# Antibody Interface Replacements Against a Bradyrhizobium DUF2188 Protein

The starting design is an antibody Fv that lies along a helix of a DUF2188 domain-containing protein from Bradyrhizobium and reaches onto the neighbouring strands. Every structure and every binding outcome described here is computed, not measured.

Target sequence: MAGVQYFVTRYKGQWAVSLKDVYSGPYATEQEAIGVAVESAHEQGQAGNDAQVLVQGHDNRFRSEWVYGCDPYPPG

Starting design: VH: EVQLVESGGGLVQPGGSLRLSCATSGFTFSTDFMSWVRQAPGKGLVWIGEVNPSGSTINYTPSLKDQFTISRDNAKNTLYLQMNSLRAEDTAVYYCTRRSLRPSSDGFKYVDYWGQGTLVTVSS VL: DIQMTQSPSSLSASVGDRVTITCRASQDVWIFLNWYQQKPGKAPKLLIYYISRLQSGVPSRFSGSGSGTDFTFTISSLQPEDIATYYCQQRYYGYYTFGQGTKLEIK

Co-folded model of the target and the binder:
Amino acid sequence: MAGVQYFVTRYKGQWAVSLKDVYSGPYATEQEAIGVAVESAHEQGQAGNDAQVLVQGHDNRFRSEWVYGCDPYPPG
Amino acid sequence: EVQLVESGGGLVQPGGSLRLSCATSGFTFSTDFMSWVRQAPGKGLVWIGEVNPSGSTINYTPSLKDQFTISRDNAKNTLYLQMNSLRAEDTAVYYCTRRSLRPSSDGFKYVDYWGQGTLVTVSS
Amino acid sequence: DIQMTQSPSSLSASVGDRVTITCRASQDVWIFLNWYQQKPGKAPKLLIYYISRLQSGVPSRFSGSGSGTDFTFTISSLQPEDIATYYCQQRYYGYYTFGQGTKLEIK
């Protein structure tokens, strides 16, 4: 099963969500962007794909924030 | 053209049962979340439940889960609502809804479509 | 169950007025707050998702804001075609809850 990775990145003082060539935003906060990415990844997982959300940290490295099948939905 | 067409509504006596259908076309049914929502005459919207694309996970409004059963047949592109032990307060228009969040060339697209509803009247 | 309480239950306003409707959730719903419009005799239509994002084709006079438990829906300049009942909806807790609705009329 092909996996999909959603990236939450900083973008001109705001936040963006991307999957491959598809871009969504801007979002005013990291929390908003993560929520959008997690919902999108959850729908991918419900459709049979591996899916996860990665978030850009202050050091520009990406952390795993949410993994379908491992983390609860809704988050929190 | 996306279409959601509810059917199976009508007059039923209290204590009775009824099965509603929602026939769909114009999209890939097997990849979308499907829901039922009802609205009693002159009243607000009440979400009944939602089924995931495969049919393996169904969530209900807690107070309604013992009375209603949602199912889907992906081979027939059809959503169902089985209603049991009907009472006068179940009189409503019942809507079939489709939702998903999908990537597209224009960004992420929130899909939300509703049928026009079918009236169920529970009356002695 | 999560309860969604809208205020006011109904209101009348003139064309061109700024209209504001509030929605309070009994518990935190994060960003999973939508606004729906239902015109008489029609199925509901999604206007706003994720608190403030306009659905495709929705005029820019509609807006949403808020966080956590307190949310606001605004029409910046009311138009005759905006006669409808408006509903907030949460979808955070694995089931969806609508507010009781706000009926909007034109004076």
């Amino acid at each position: 099963m092909a996996g999909v990775q959603y990236f939450v990145t900083r973008y001109k003082g705001q936040w963006a969500v991307s999957l491959k060539d598809v871009y969504s935003g801007p979002y005013a906060t990291e929390q908003e962007a993560i929520g959008v990415a997690v919902e999108s990844a959850h729908e991918q997982g419900q459709a049979g794909n591996d899916a996860q959300v990665l978030v850009q940290g202050h050091d520009n490295r990406f952390r795993s924030e949410w993994v379908y099948g491992c983390d609860p939905y809704p988050p929190g | 053209e996306v279409q959601l067409v509810e059917s199976g509504g009508g007059l039923v006596q209290p204590g009775g049962s009824l099965r509603l259908s929602c026939a769909t076309s114009g999209f890939t049914f097997s990849t979308d979340f499907m829901s039922w929502v009802r609205q009693a005459p002159g009243k607000g919207l009440v979400w009944i439940g939602e089924v995931n694309p495969s049919g393996s996970t169904i969530n209900y409004t807690p107070s309604l889960k013992d009375q209603f059963t949602i199912s889907r047949d992906n081979a027939k592109n059809t959503l169902y609502l089985q209603m049991n032990s009907l009472r006068a307060e179940d009189t409503a228009v019942y809507y079939c809804t489709r939702r998903s969040l999908r990537p597209s060339s224009d960004g992420f697209k929130y899909v939300d479509y509703w049928g026009q509803g079918t009236l169920v009247t529970v009356s002695s | 169950d999560i309860q969604m309480t809208q205020s006011p239950s109904s209101l009348s306003a003139s064309v061109g007025d700024r209209v504001t409707i509030t929605c309070r959730a009994s518990q935190d719903v994060w960003i999973f707050l939508n606004w729906y419009q239902q015109k008489p005799g029609k199925a509901p239509k999604l206007l706003i998702y994720y608190i403030s994002r306009l659905q495709s084709g929705v005029p820019s006079r509609f807006s949403g804001s808020g966080s956590g438990t307190d949310f606001t829906f605004t029409i910046s300049s009311l138009q005759p075609e905006d006669i409808a009942t408006y509903y907030c909806q949460q979808r955070y807790y694995g089931y969806y809850t609508f507010g009781q609705g706000t009926k909007l009329e034109i004076k």

Numbering is sequential along each chain. Binder residues are marked VH or VL, and unmarked residues belong to the target.

The target helix presents an acidic face. VH R99 forms salt bridges with E39 and E43, while VL R91 pairs with E39 and VL Y50 hydrogen-bonds to it. VH F33, N52 and P53 gather around Q46 at one end of the helix, and VL W30, I31 and R53 cover the other end, around Q31, E32 and G35. From CDR-H3, VH P103 and F108 reach the strands, and VL Y92 rests on the target's C-terminal loop.

Each step is compared with the reference, the best design up to that point.

## 1. VH R99Y and VL R91H

The VH R99Y, VL R91H mutant looks like a large step backward in the predictions. These arginines, in CDR-H3 and CDR-L3, supply the salt bridges to E39 and E43. Tyrosine is neutral and histidine mostly so, which probably leaves the acidic face without charge partners. The variant has no reliable pose, and the starting design remains the reference.

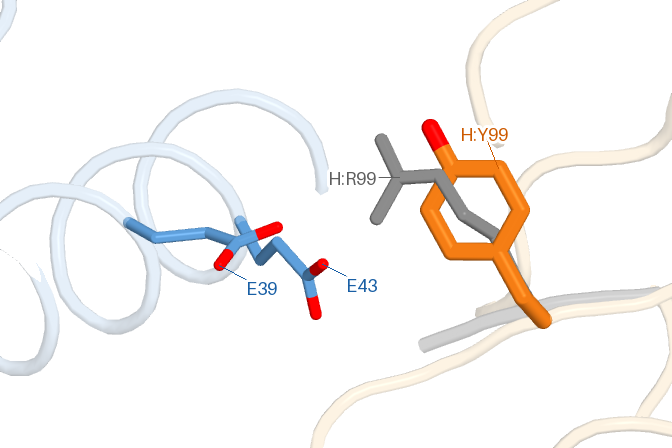
VH R99Y is laid onto the earlier pose near target E39 and E43, with the old side chain gray, the new one orange and target residues blue. Each close-up shows one of several predicted models, with close polar atoms joined by dashes; the discussion ignores those that don't recur across predictions.

## 2. VH F33Y, VL F32A and VL R53S

Owing to VH F33Y, VL F32A and VL R53S, the complex is predicted to weaken sharply. In the reference, VH F33 packs against E43 and Q46, and VL F32 against E39. VL R53 pairs with E32, touches Y27 and hydrogen-bonds to the P26 backbone. The replacements add a hydroxyl to one ring, delete the other ring and remove a charge. Without a dependable pose, their effects cannot be separated, and none is kept.

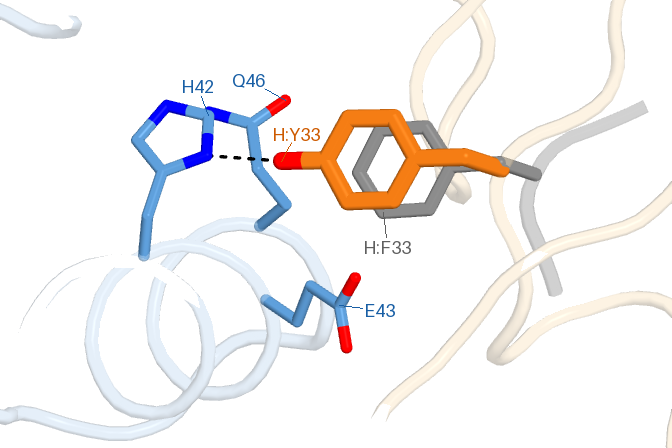
VH F33Y is shown beside target H42, E43 and Q46.

## 3. VH S100D and VH P103E

With VH S100D and P103E in place, the binder is expected to bind more loosely. Both lie in CDR-H3, where VH S100 grazes E43 and VH P103 rests on V22. One new carboxylate would therefore lie near a glutamate and the other near a hydrophobic residue. Both settings seem unfavourable, although the placement is too uncertain to confirm this. The reference stands.

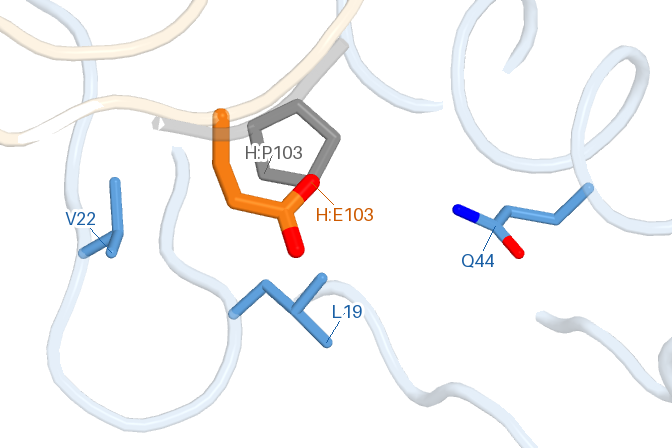
VH P103E is shown with target L19, V22 and Q44.

## 4. VH N52Q and VL S52L

The VH N52Q, VL S52L mutant is a predicted setback. VH N52 in CDR-H2 packs on Q46 and hydrogen-bonds to it, whereas VL S52 in CDR-L2 only brushes E32. Glutamine keeps the amide but extends it, possibly beyond a good bonding position, and leucine puts a nonpolar group beside a charge. No trustworthy pose emerges, and both replacements are dropped.

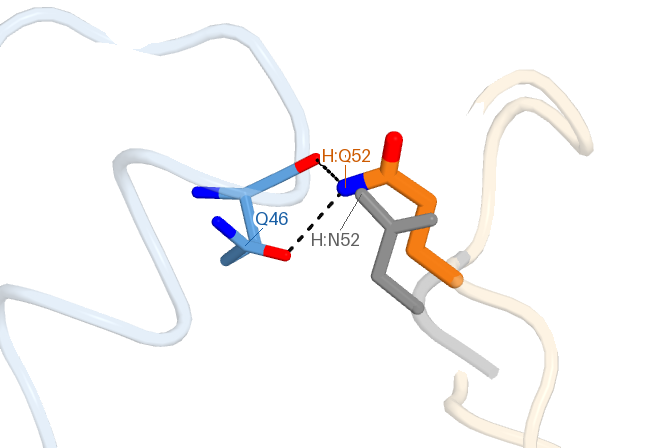
VH N52Q is shown next to target Q46.

## 5. VH S54I and VH P103L

As a result of VH S54I and P103L, the modelled complex strengthens. VH S54 in CDR-H2 has no lasting contact, but isoleucine packs on A47, as VH P53 now does too. VH L103 extends the proline's contact with V22 to Y6 and L19 on the strands.

The added hydrophobic packing apparently outweighs the loss of the VH R99 salt bridge to E39, the VH F108 contact with V22 and the VL W30 contact with Q31. The pair shares the credit, and this variant becomes the reference.

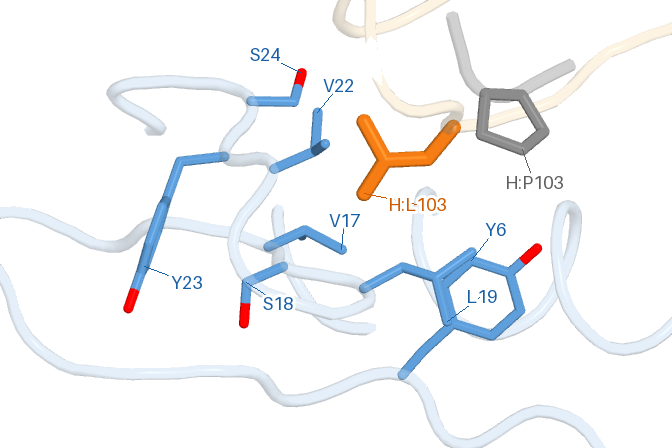
VH P103L is shown with target Y6, V17, S18, L19, V22, Y23 and S24.

## 6. VH R99H and VL F32M

Once VH R99H and VL F32M are introduced, predicted binding becomes much looser. The shorter histidine loses the arginine's salt bridge to E43 and makes no stable contact. In CDR-L1, methionine only skims G35, E39 and Y73, where the flat ring packed on E39. VL W30 regains Q31, but this seems small compensation for a lost charge pair and looser packing. The step 5 design is retained.

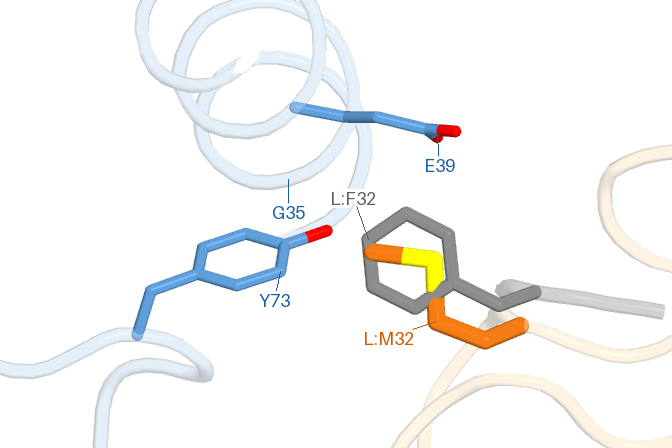
VL F32M is shown near target G35, E39 and Y73.

## 7. VH P53R and VL R53E

The VH P53R, VL R53E mutant comes out far behind in the predictions. VH P53 fits against Q46 and A47, and arginine replaces its compact ring with a long, charged chain. The VL replacement reverses the charge facing E32, which could turn attraction into repulsion. These explanations are tentative because the variant finds no convincing pose. Neither replacement is carried forward.

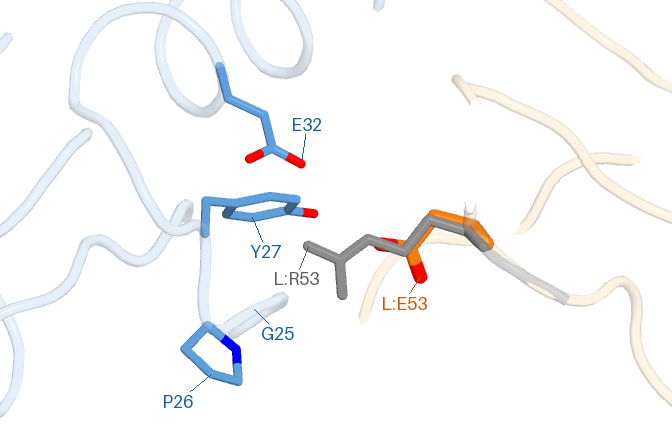
VL R53E is laid onto the earlier pose beside target G25, P26, Y27 and E32.

## 8. VH N52L and VH D106E

Owing to VH N52L and D106E, the computed complex weakens greatly. In the reference, VH N52 hydrogen-bonds to both the side chain and the backbone of Q46. Leucine is similar in size but its side chain cannot make these bonds. VH D106 in CDR-H3 has no persistent target contact, so the lost amide is the more obvious suspect, though it is not isolated. The pose is unresolved, and the reference is unchanged.

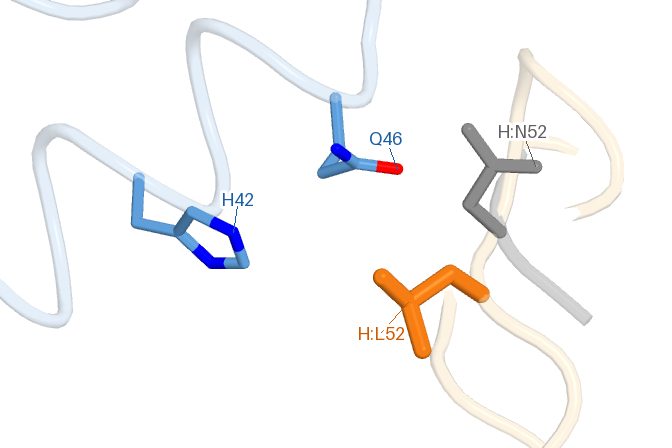
VH N52L is shown with target H42 and Q46.

## 9. VH G107M and VL Y50F

With VH G107M and VL Y50F, the binder is predicted to hold the target far more loosely. VL Y50 in CDR-L2 packs on V36 and E39, and phenylalanine lacks the hydroxyl that bonds to E39. VH G107 makes no regular contact, but replacing a glycine may restrict the shape of CDR-H3. No reliable pose distinguishes these possibilities, and both replacements are discarded.

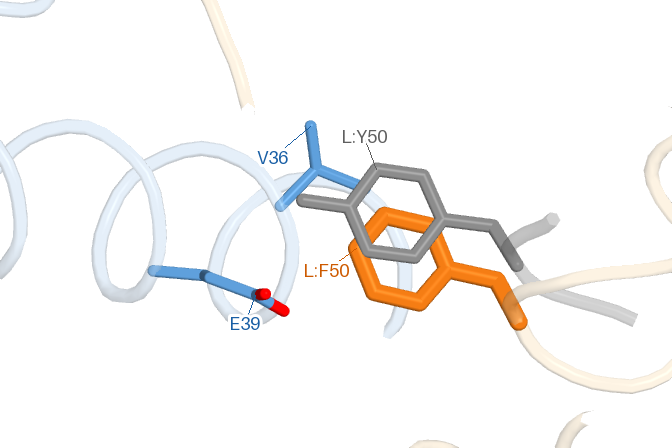
VL Y50F is shown against target V36 and E39.

## 10. VH S100T, VH F108I and VL Y50F

The VH S100T, VH F108I, VL Y50F mutant looks much worse in the model. VH T100 gains a hydrogen bond to E43, and VH L101 now packs there. VH I108 keeps the ring's contacts with S24 and V36 and adds V17. VL F50 still packs on V36 and E39 but loses the hydrogen bond.

The contact gains do not account for the outcome. The missing hydroxyl, shared with step 9, is a plausible cause, as is the loss of aromatic bulk at VH 108. The reference stands.

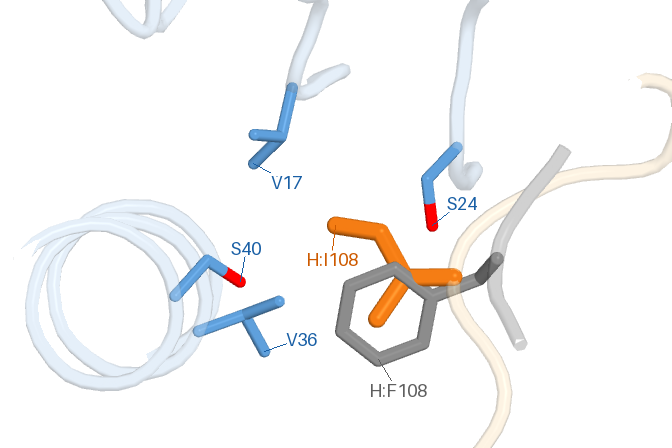
VH F108I is shown with target V17, S24, V36 and S40.

## 11. VH F33Y, VH S104Y and VL Y50D

Following VH F33Y, VH S104Y and VL Y50D, the complex is expected to weaken substantially. VH Y33 retains the packing on E43 and Q46, and VH Y104 touches V22 as lightly as serine does. VL D50, however, gives up the tyrosine's contacts and places a negative charge near E39, making repulsion a likely contributor. The pose shifts, breaking the backbone hydrogen bonds from VH N52 to Q46 and from VL R53 to P26. The variant is set aside.

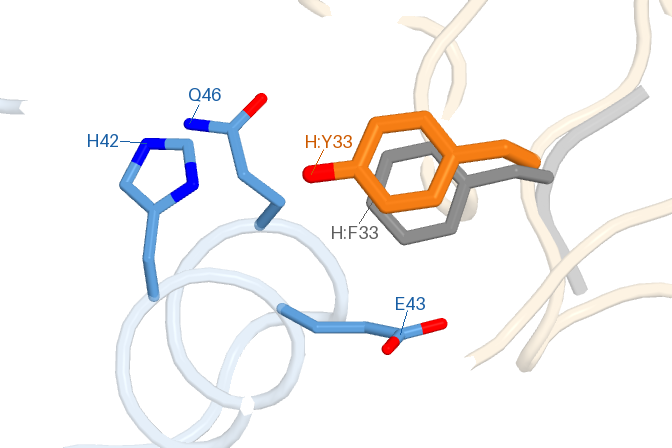
VH F33Y is shown near target H42, E43 and Q46.

## 12. VH L101I, VH S105H and VL R53S

Once VH L101I, VH S105H and VL R53S are made, the binder is predicted to bind more tightly. VH I101 preserves the packing on E39 and the backbone hydrogen bond to E43. VH H105 packs on L19 and K20, whereas serine only grazes V22. Nearby, VH R102 gains contact with E43 and the VH L103 backbone bonds to Y6. VL W30 also recovers Q31.

VL S53 gives up the arginine's contacts with P26, Y27 and E32, while VH P53 loses Q46 and VH F108 loses V36. A better-seated CDR-H3 appears to outweigh these losses. All three replacements enter the new reference.

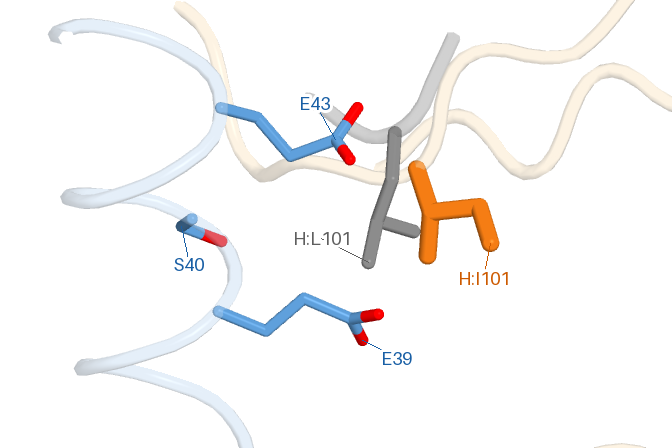
VH L101I is shown beside target E39, S40 and E43.

## 13. VH F33E and VL F32T

The VH F33E, VL F32T mutant represents a large predicted decline. Both replacements remove rings from the helix, where VH F33 covers E43 and Q46 and VL F32 covers G35 and E39. Glutamate would bring like charge toward E43, and threonine is probably too small to fill the ring's place. The model cannot place the variant with confidence, and the step 12 design is retained.

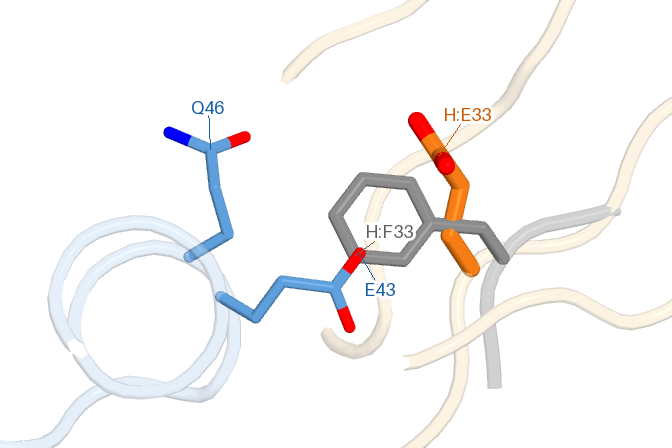
VH F33E is shown with target E43 and Q46.

## 14. VH I101L and VH H105S

Owing to VH I101L and H105S, the modelled complex weakens markedly. These replacements undo the VH part of step 12 while keeping VL S53. VH L101 holds E39 and E43 and adds S40, but VH S105 leaves L19 and K20. The VH R102 packing on E43 and the VH L103 bond to Y6 also disappear.

Renewed contacts from VH P53 to Q46, VH I54 to A47 and VH F108 to V36 do not compensate. This indicates that the step 12 gain depends on the CDR-H3 pair and does not come from VL R53S alone. The reversions are not kept.

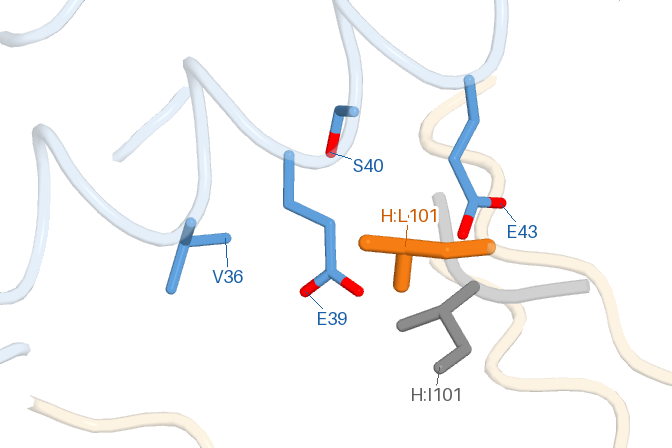
VH I101L is shown with target V36, E39, S40 and E43.

## 15. VH I101V and VH H105L

With VH I101V and H105L in place, predicted binding tightens. The smaller valine, branched near the backbone like isoleucine, maintains the contacts with E39 and E43. Leucine takes over the packing on L19 and K20 and may suit their nonpolar carbons better than histidine does. VH P53 regains Q46, while VH N52 loses its bond to the Q46 backbone. The contacts change too little to explain the gain fully. This variant becomes the reference.

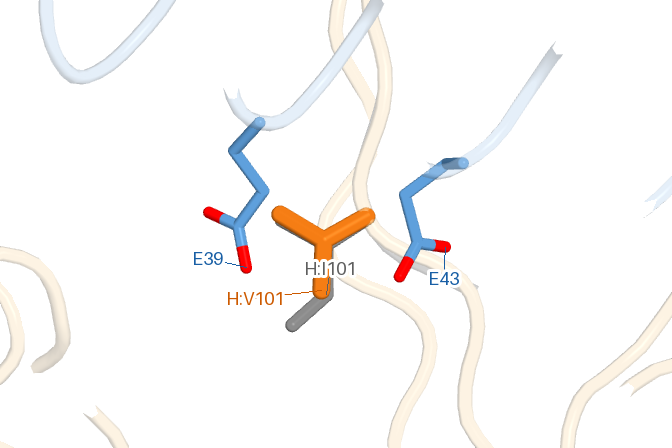
VH I101V is shown next to target E39 and E43.

## 16. VH F108H and VL Y50W

The VH F108H, VL Y50W mutant looks like a major predicted setback. VH H108 keeps the packing on S24, adds V36 and hydrogen-bonds to S24 and Y27. VL W50 reproduces the tyrosine's packing and its hydrogen bond to E39. Elsewhere, however, VH R102 loses its packing on S40 and E43, and VH L103 loses its backbone bond to Y6. The new rings may therefore fit locally while unsettling CDR-H3. Neither is kept.

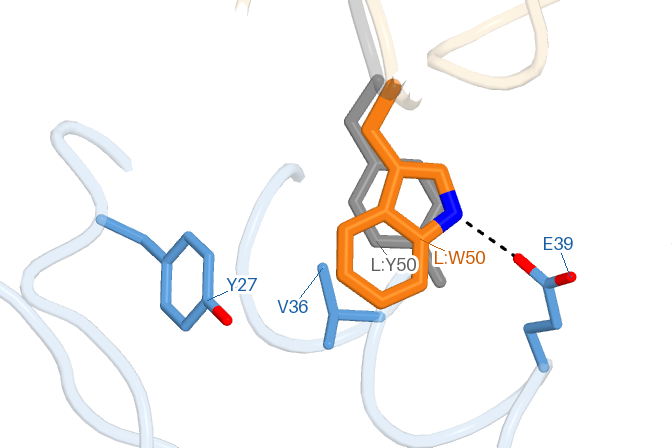
VL Y50W is shown with target Y27, V36 and E39.

## 17. VH P53Q, VH L103I and VL F32H

As a result of VH P53Q, VH L103I and VL F32H, the complex is predicted to weaken. VH Q53 still packs on Q46 and A47 and adds a bond to the E43 backbone. VH I103 stays on the strands, trading S18 for V22, but lacks the leucine's backbone bonds to Y6 and S40. VL H32 keeps E39 and loses G35.

VH R99 regains E39 and VH F108 regains V36, yet VH R102 no longer packs on S40 and E43, and VH L105 leaves L19. A looser CDR-H3 is again a plausible explanation. The reference stands.

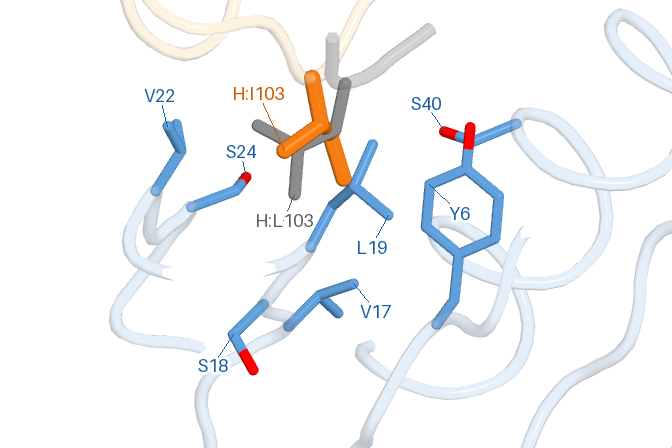
VH L103I is shown with target Y6, V17, S18, L19, V22, S24 and S40.

## 18. VH P53L and VL F32A

Once VH P53L and VL F32A are introduced, the binder is expected to bind much more loosely. The pose changes: VH L53 has no lasting contact in place of the proline's with Q46 and A47, and VL A32 only brushes G25 and P26, away from G35 and E39. The original residues may help hold the Fv in register on the helix. Both replacements are dropped.

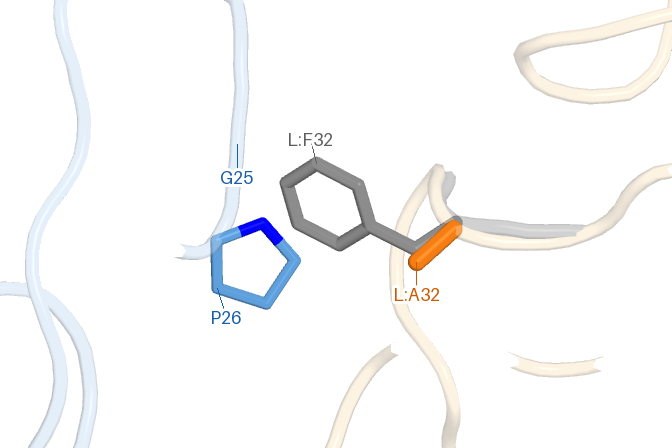
VL F32A is shown near target G25 and P26, with the old binder laid onto the new pose.

## The final design and what the target favours

The best design is that of step 15, which carries VH S54I, L101V, P103L and S105L together with VL R53S. It is predicted to bind far better than the start, and its modelled interface is moderately confident.

Final design: VH: EVQLVESGGGLVQPGGSLRLSCATSGFTFSTDFMSWVRQAPGKGLVWIGEVNPIGSTINYTPSLKDQFTISRDNAKNTLYLQMNSLRAEDTAVYYCTRRSVRLSLDGFKYVDYWGQGTLVTVSS VL: DIQMTQSPSSLSASVGDRVTITCRASQDVWIFLNWYQQKPGKAPKLLIYYISSLQSGVPSRFSGSGSGTDFTFTISSLQPEDIATYYCQQRYYGYYTFGQGTKLEIK

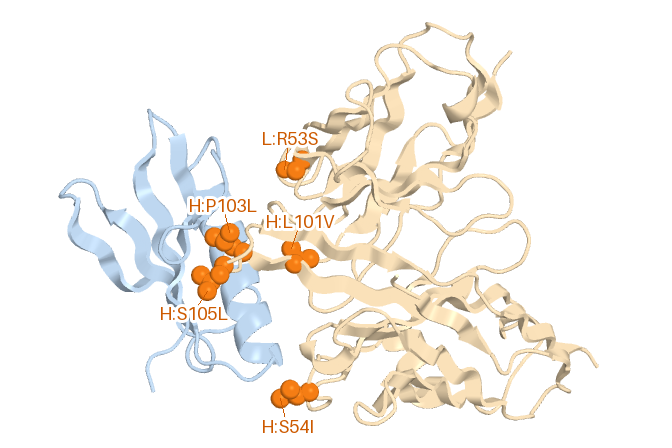
The whole final complex is shown with the target pale blue, the binder pale orange and the side chains that differ from the start as orange spheres.

Because every step combines replacements, preferences at single positions are inferences. On the acidic helix face, the predictions favour positive charge at VH R99 and VL R91, paired with E43 and E39, and a hydrogen-bonding tyrosine at VL 50. They also favour phenylalanine at VH 33 and VL 32 for packing along the helix. At its end, the short amide of VH N52 and the nonpolar VH P53 and I54 suit Q46 and A47. VL W30, I31 and Y92, which are never varied, cover the other end and the C-terminal loop.

The gains centre on CDR-H3. There the predictions favour valine at VH 101 against E39, leucine at VH 103 on the strand patch around Y6, V17 and L19, and leucine at VH 105 against L19 and K20, with VH F108 retained. The better designs also keep VH R102 against E43 and the VH L103 backbone bonded to Y6.

The predictions disfavour acidic side chains near E39 and E43, removal of the aromatic rings or hydrogen-bond donors along the helix, and new local contacts that come at the cost of the CDR-H3 fit. The VL R53 salt bridge to E32 appears dispensable when that loop is well packed.